# Designing a nanobody against ribosomal protein bL25

How can one binder satisfy exposed hydrophobic side chains, open backbone groups and charges of both signs? This site on large ribosomal subunit protein bL25 from Geobacter metallireducens presents all three.

Target sequence: MQQKTISIEQREKAGKGVSRKLRAVGRVPGVVYGKGIEPVAVSVDAKELAAAIVGEGGRNNLISLQGGGSLNGNTVIVADLQKAPLKGTFISVDFHKINMDEKVRVHVPVALIGTALGAKEGGMLELVMHSLDLECLPSQIPEHVEVDVTNLAIGHAIHVGELVLAAGVKALDDPKATIVSVHGKTKEEVTVEEG

Starting nanobody: EVQLVESGGGVVQPGGSLRLSCAASGFGFRILQMYWYRQAAGIERELIASIDRAGNIDYADSVKGRFTISRDNSENTMYLQMNSLRAEDTGLYYCVKFFWDLLNDFQVVKVWGQGTLVTVSS

Every structure and binding outcome here is computed rather than measured. Numbering runs sequentially along each chain, without an antibody scheme.

Initially, binder CDR1 meets target V31, Y33, P39, D80 and D94. CDR2 reaches target K35 and H96, while CDR3 stretches from target E38 to S19. Each variant is compared with the reference, the best design so far, and only improvements carry forward.

## Q107G

The Q107G variant is predicted to associate as readily as the starting reference. In CDR3, glutamine only grazes target R11 and K13, and glycine grazes A14, suggesting that there is little to lose.

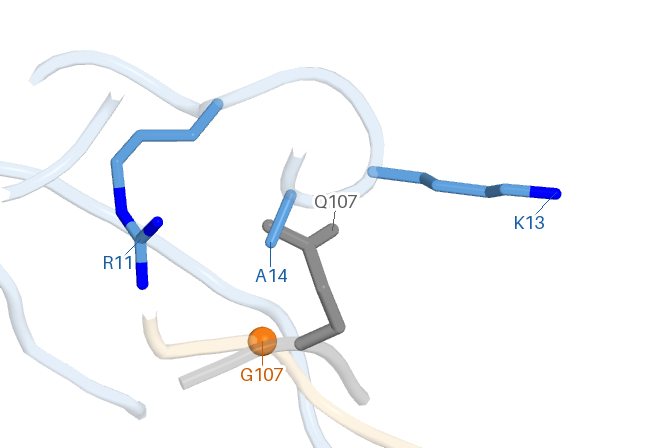
Q107G near target R11, K13 and A14, with the old side chain gray, the new orange and target residues blue. In every panel, a dashed line is a polar contact in that particular model; a bond that most other predictions lack is treated as absent in the text.

## D58L

If the binder carries D58L, it is expected to bind less strongly. In CDR2, leucine still rests against target K35 but cannot form aspartate's salt bridge, a likely reason for the loss.

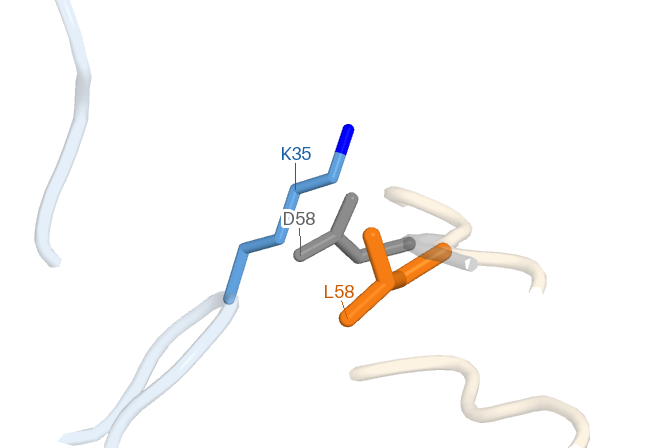
D58L beside target K35.

## L32I and V108F

Once L32I and V108F are made, modelled binding stays about as before. Binder residue 32 loses target P39, while residue 108 adds V31 to its contacts with P39 and A41. Binder Q33 also loses its hydrogen bonds to the target backbone, so gains and losses may cancel.

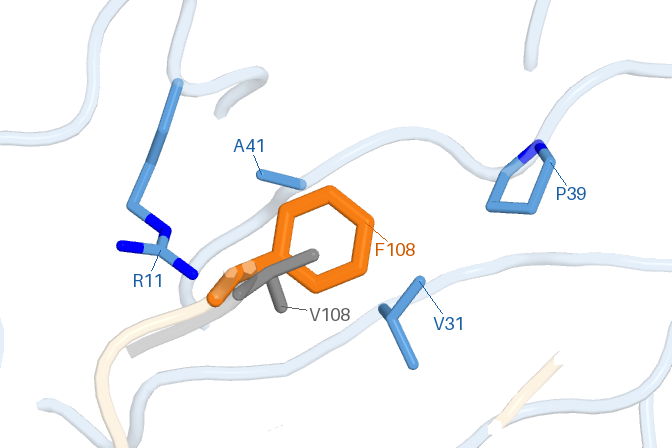
V108F near target V31, P39 and A41, with the old binder overlaid on the new pose.

## W100L

W100L outperforms the reference in predicted binding and replaces it. In CDR3, tryptophan covers target G30, V31 and S92 through D94, whereas leucine keeps only V31. Lost packing does not explain a gain; perhaps the smaller residue lets the loop settle more comfortably.

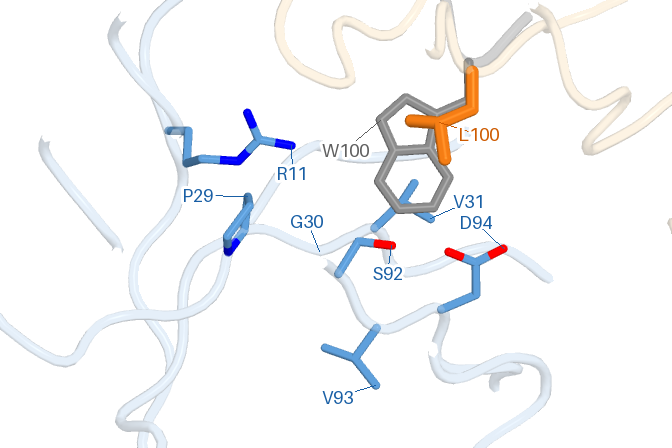
W100L among target G30, V31, S92, V93 and D94.

## M34E, F98Y, Q107G and V108P

The variant with M34E, F98Y, Q107G and V108P is predicted to associate slightly more readily, and becomes the reference. Binder Y98 keeps the ring packing against target E38 and P39 and adds a hydrogen bond to E38. Binder P108 retains valine's contacts, adds target V31 and V40, and hydrogen-bonds through its backbone to K13. Binder residues 34 and 107 make little or no contact before or after. No mutation can be credited alone.

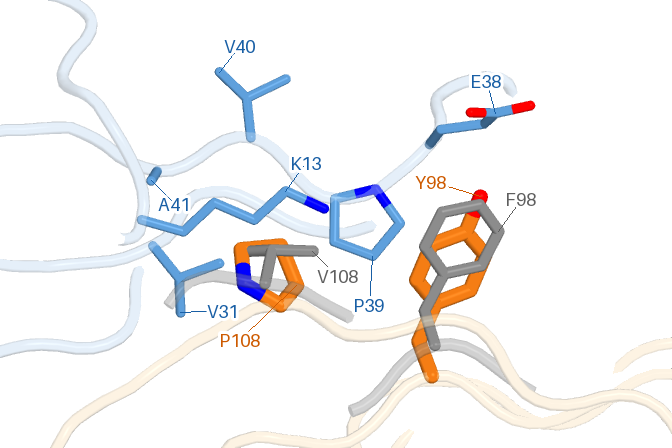
V108P and F98Y with target K13, V31 and E38 through A41.

## Y98F and F106G

With Y98F and F106G, the binder is expected to bind about as strongly. It gives up the hydroxyl's bond to target E38 and residue 106's packing against target K13 and A14. New backbone hydrogen bonds to target G15 and K16 may compensate.

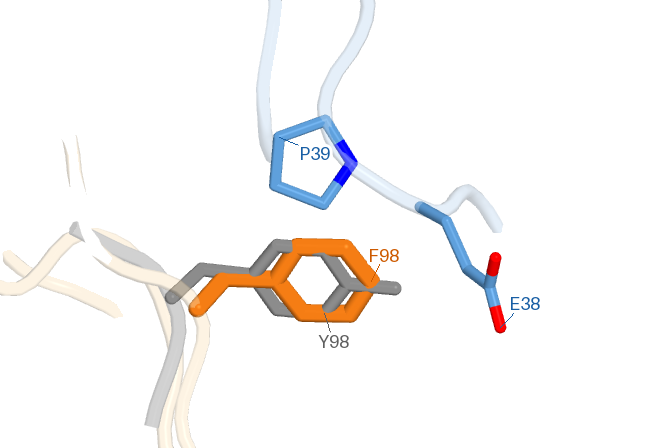
Y98F beside target E38 and P39.

## N56I, D105S, F106Q and G107T

After N56I, D105S, F106Q and G107T, computed binding is essentially unchanged. Binder I56 loses hydrogen bonds to target H96 and R105, and binder S105 loses the salt bridge to target R23. In possible compensation, binder Q106 hydrogen-bonds to target R11, S19 and R23, while binder T107 contacts target K13 and A41.

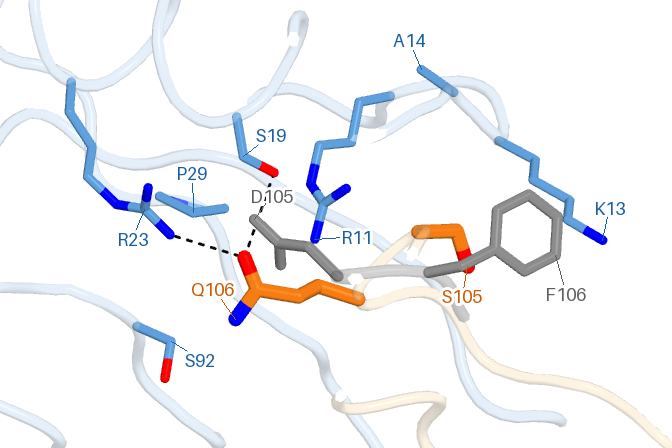
F106Q and D105S near target R11, K13, S19 and R23.

## L103Y and N104A

The pair L103Y and N104A underperforms the reference in the prediction. Binder L103 makes a backbone hydrogen bond to target K16, but tyrosine finds no lasting contact; residue 104 remains peripheral. Binder D58 also loses its salt bridge, so the cost may extend beyond CDR3.

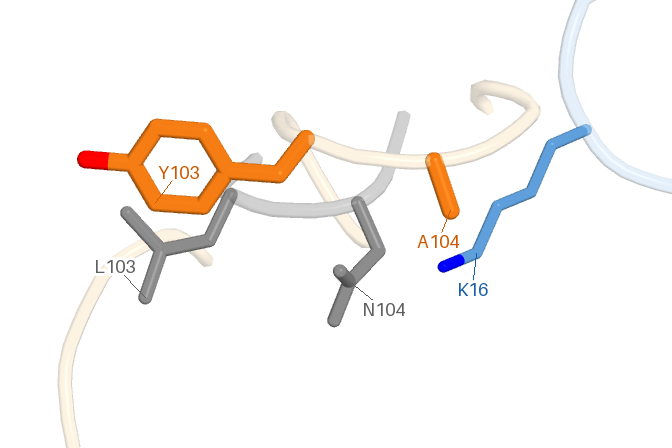
L103Y and N104A near target K16.

## G107D

The G107D variant is predicted to associate as readily as the reference. Where glycine hardly reaches the target, aspartate forms a salt bridge with R11 and a hydrogen bond to the A14 backbone. Losses at binder Q33, D52 and N56 may offset these gains.

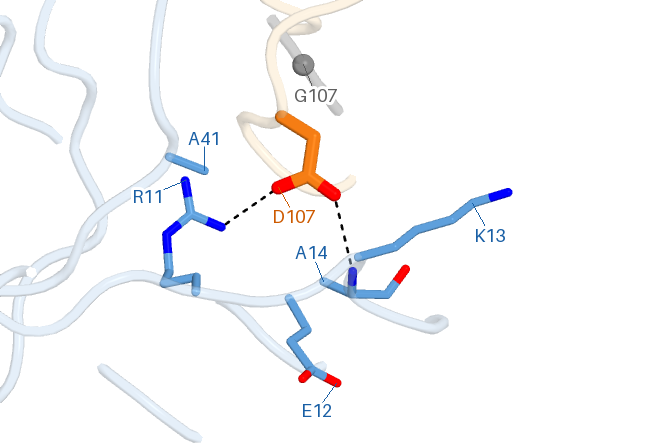
G107D near target R11, K13 and A14.

## L32V and D52S

If L32V and D52S are introduced, expected binding is about as strong. The shorter binder V32 loses target V31 but keeps Y33 and P39. Binder S52 preserves aspartate's packing and its hydrogen bond to target H96, suggesting that charge is dispensable here.

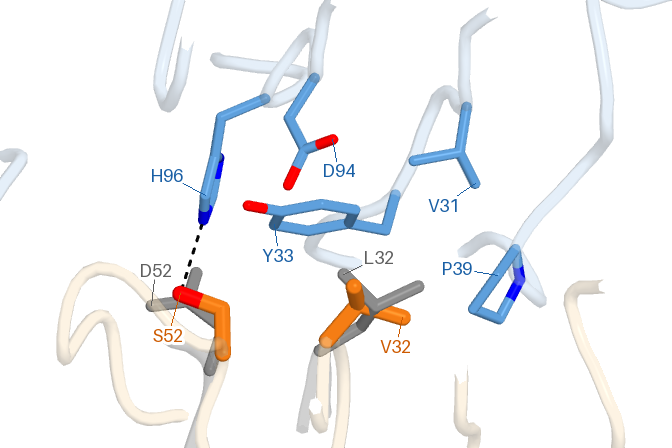
L32V and D52S with target V31, Y33, P39 and H96.

## L32I and Q33S

Once L32I and Q33S are made, the nanobody is predicted to bind more loosely. Binder I32 loses target V31. Binder Q33 hydrogen-bonds to the backbone of target G34 and I37, whereas serine merely brushes P39. Lost reach is a plausible cause, although those bonds also disappear with L32I and V108F at no net cost.

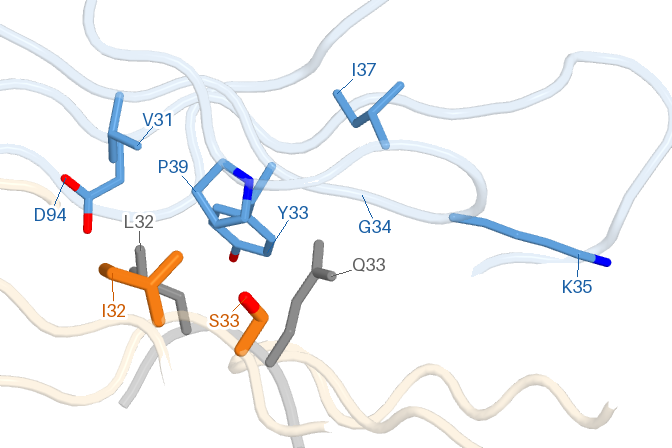
L32I and Q33S with target V31, G34, I37 and P39.

## N56G

N56G matches the reference in computed binding. Glycine abandons asparagine's contacts with target H96, V104 and R105, while binder D52 shifts from target Y33 and H96 to G34 and K35. This part of CDR2 appears adaptable.

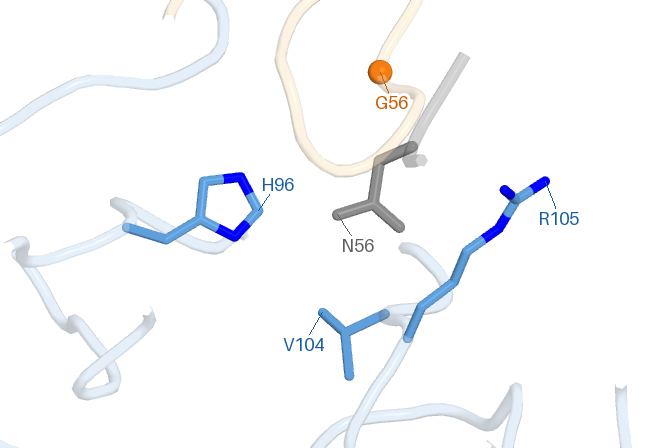
N56G near target H96, V104 and R105.

## P108A

The P108A variant is predicted to associate less readily. Proline fits against target V31, P39, V40 and A41; alanine keeps only P39 and loses the backbone hydrogen bond to K13. The ring probably supplies both nonpolar surface and a useful restraint on CDR3.

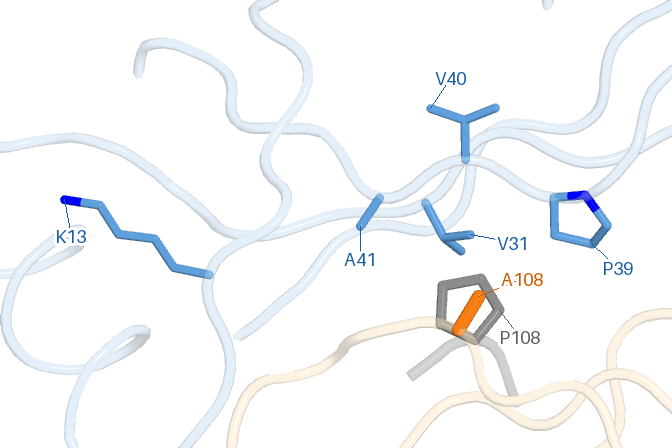
P108A with target K13, V31, P39, V40 and A41.

## R30K and N56G

With R30K and N56G, the binder is expected to bind more strongly, and it becomes the reference. Binder K30 keeps arginine's salt bridges to target D80 and D94, while binder G56 again sheds asparagine's contacts. Since N56G alone is neutral, R30K appears responsible, at least alongside glycine. The contacts do not reveal why lysine does better.

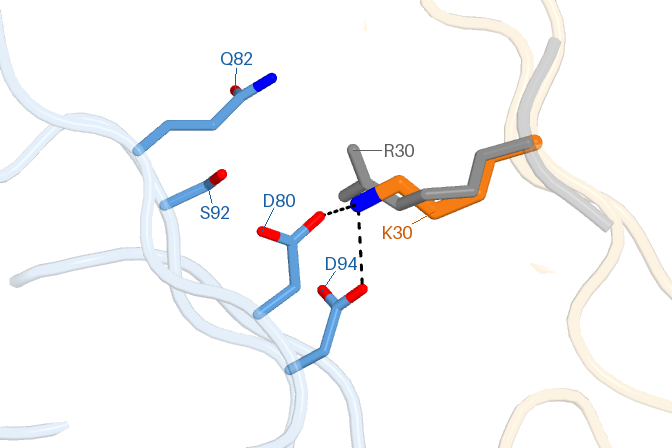
R30K near target D80, Q82, S92 and D94.

## D58W, L100N, F106Q and G107D

After D58W, L100N, F106Q and G107D, modelled binding is far looser. Binder W58 replaces an acid with bulk beside target K35, and binder N100, like leucine, only skims target V31 and D94. Binder Q106 trades packing against target K13 and A14 for hydrogen bonds to Q82 and S92. Binder D107 gains a salt bridge to target R11 but loses glycine's backbone pairing with K13. Binder Y98 also leaves target E38, suggesting a broad disturbance that cannot be assigned to one mutation.

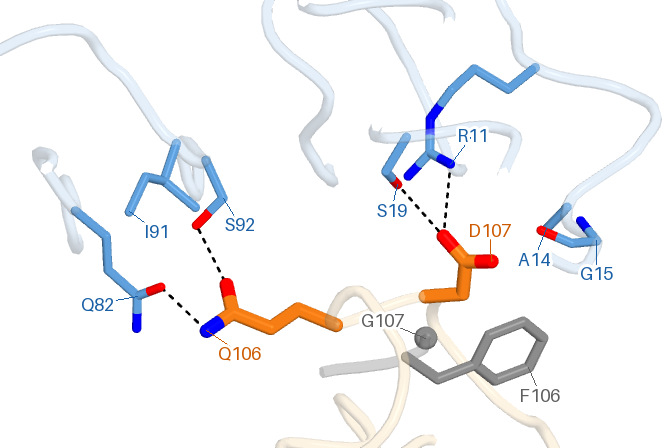
F106Q and G107D near target R11, S19, Q82 and S92, with the old binder overlaid on the new pose.

## L100V

L100V matches the reference in the prediction. Both side chains touch target V31 only lightly, consistent with this position needing little bulk.

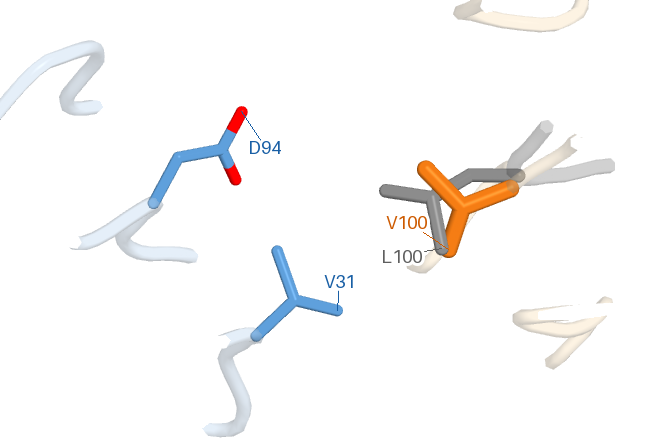
L100V near target V31 and D94.

## The final design

The best design is the reference reached with R30K and N56G, which also carries M34E, F98Y, W100L, Q107G and V108P. Its predicted binding is far better than the starting nanobody's, with moderate confidence in the modelled interface.

Final sequence: EVQLVESGGGVVQPGGSLRLSCAASGFGFKILQEYWYRQAAGIERELIASIDRAGGIDYADSVKGRFTISRDNSENTMYLQMNSLRAEDTGLYYCVKYFLDLLNDFGPVKVWGQGTLVTVSS

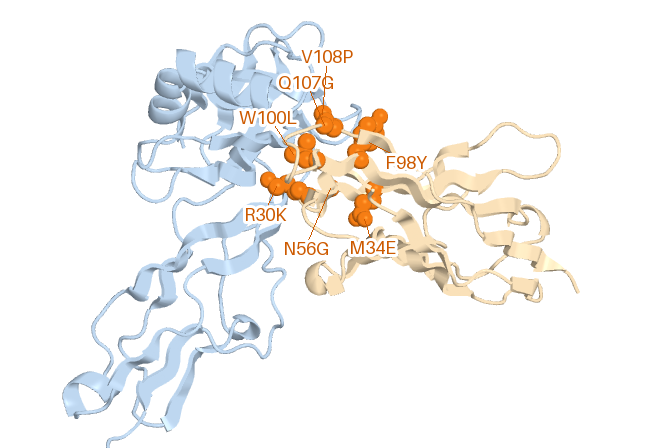
The final complex, with the target pale blue, the binder pale orange and mutated side chains as orange spheres.

## What this target wants

The predictions favor nonpolar cover over target V31, Y33 and P39 through A41, supplied by an aliphatic residue at binder position 32, an aromatic ring at 98 and proline at 108. At binder position 100, leucine or valine is enough, and leucine does better than tryptophan.

Around this patch, they favor complementary polar groups: binder K30 against target D80 and D94, binder Q33 reaching the target backbone, and binder D58 beside target K35, although that pair lacks a salt bridge in the final model. Binder positions 52, 56 and 107 are more tolerant.

The predictions discourage alanine at binder position 108 and hydrophobic residues at 58. Less certainly, because the mutations come in pairs, they discourage shortening binder Q33 or altering L103 and N104. Extra contacts alone do not reliably improve predicted binding.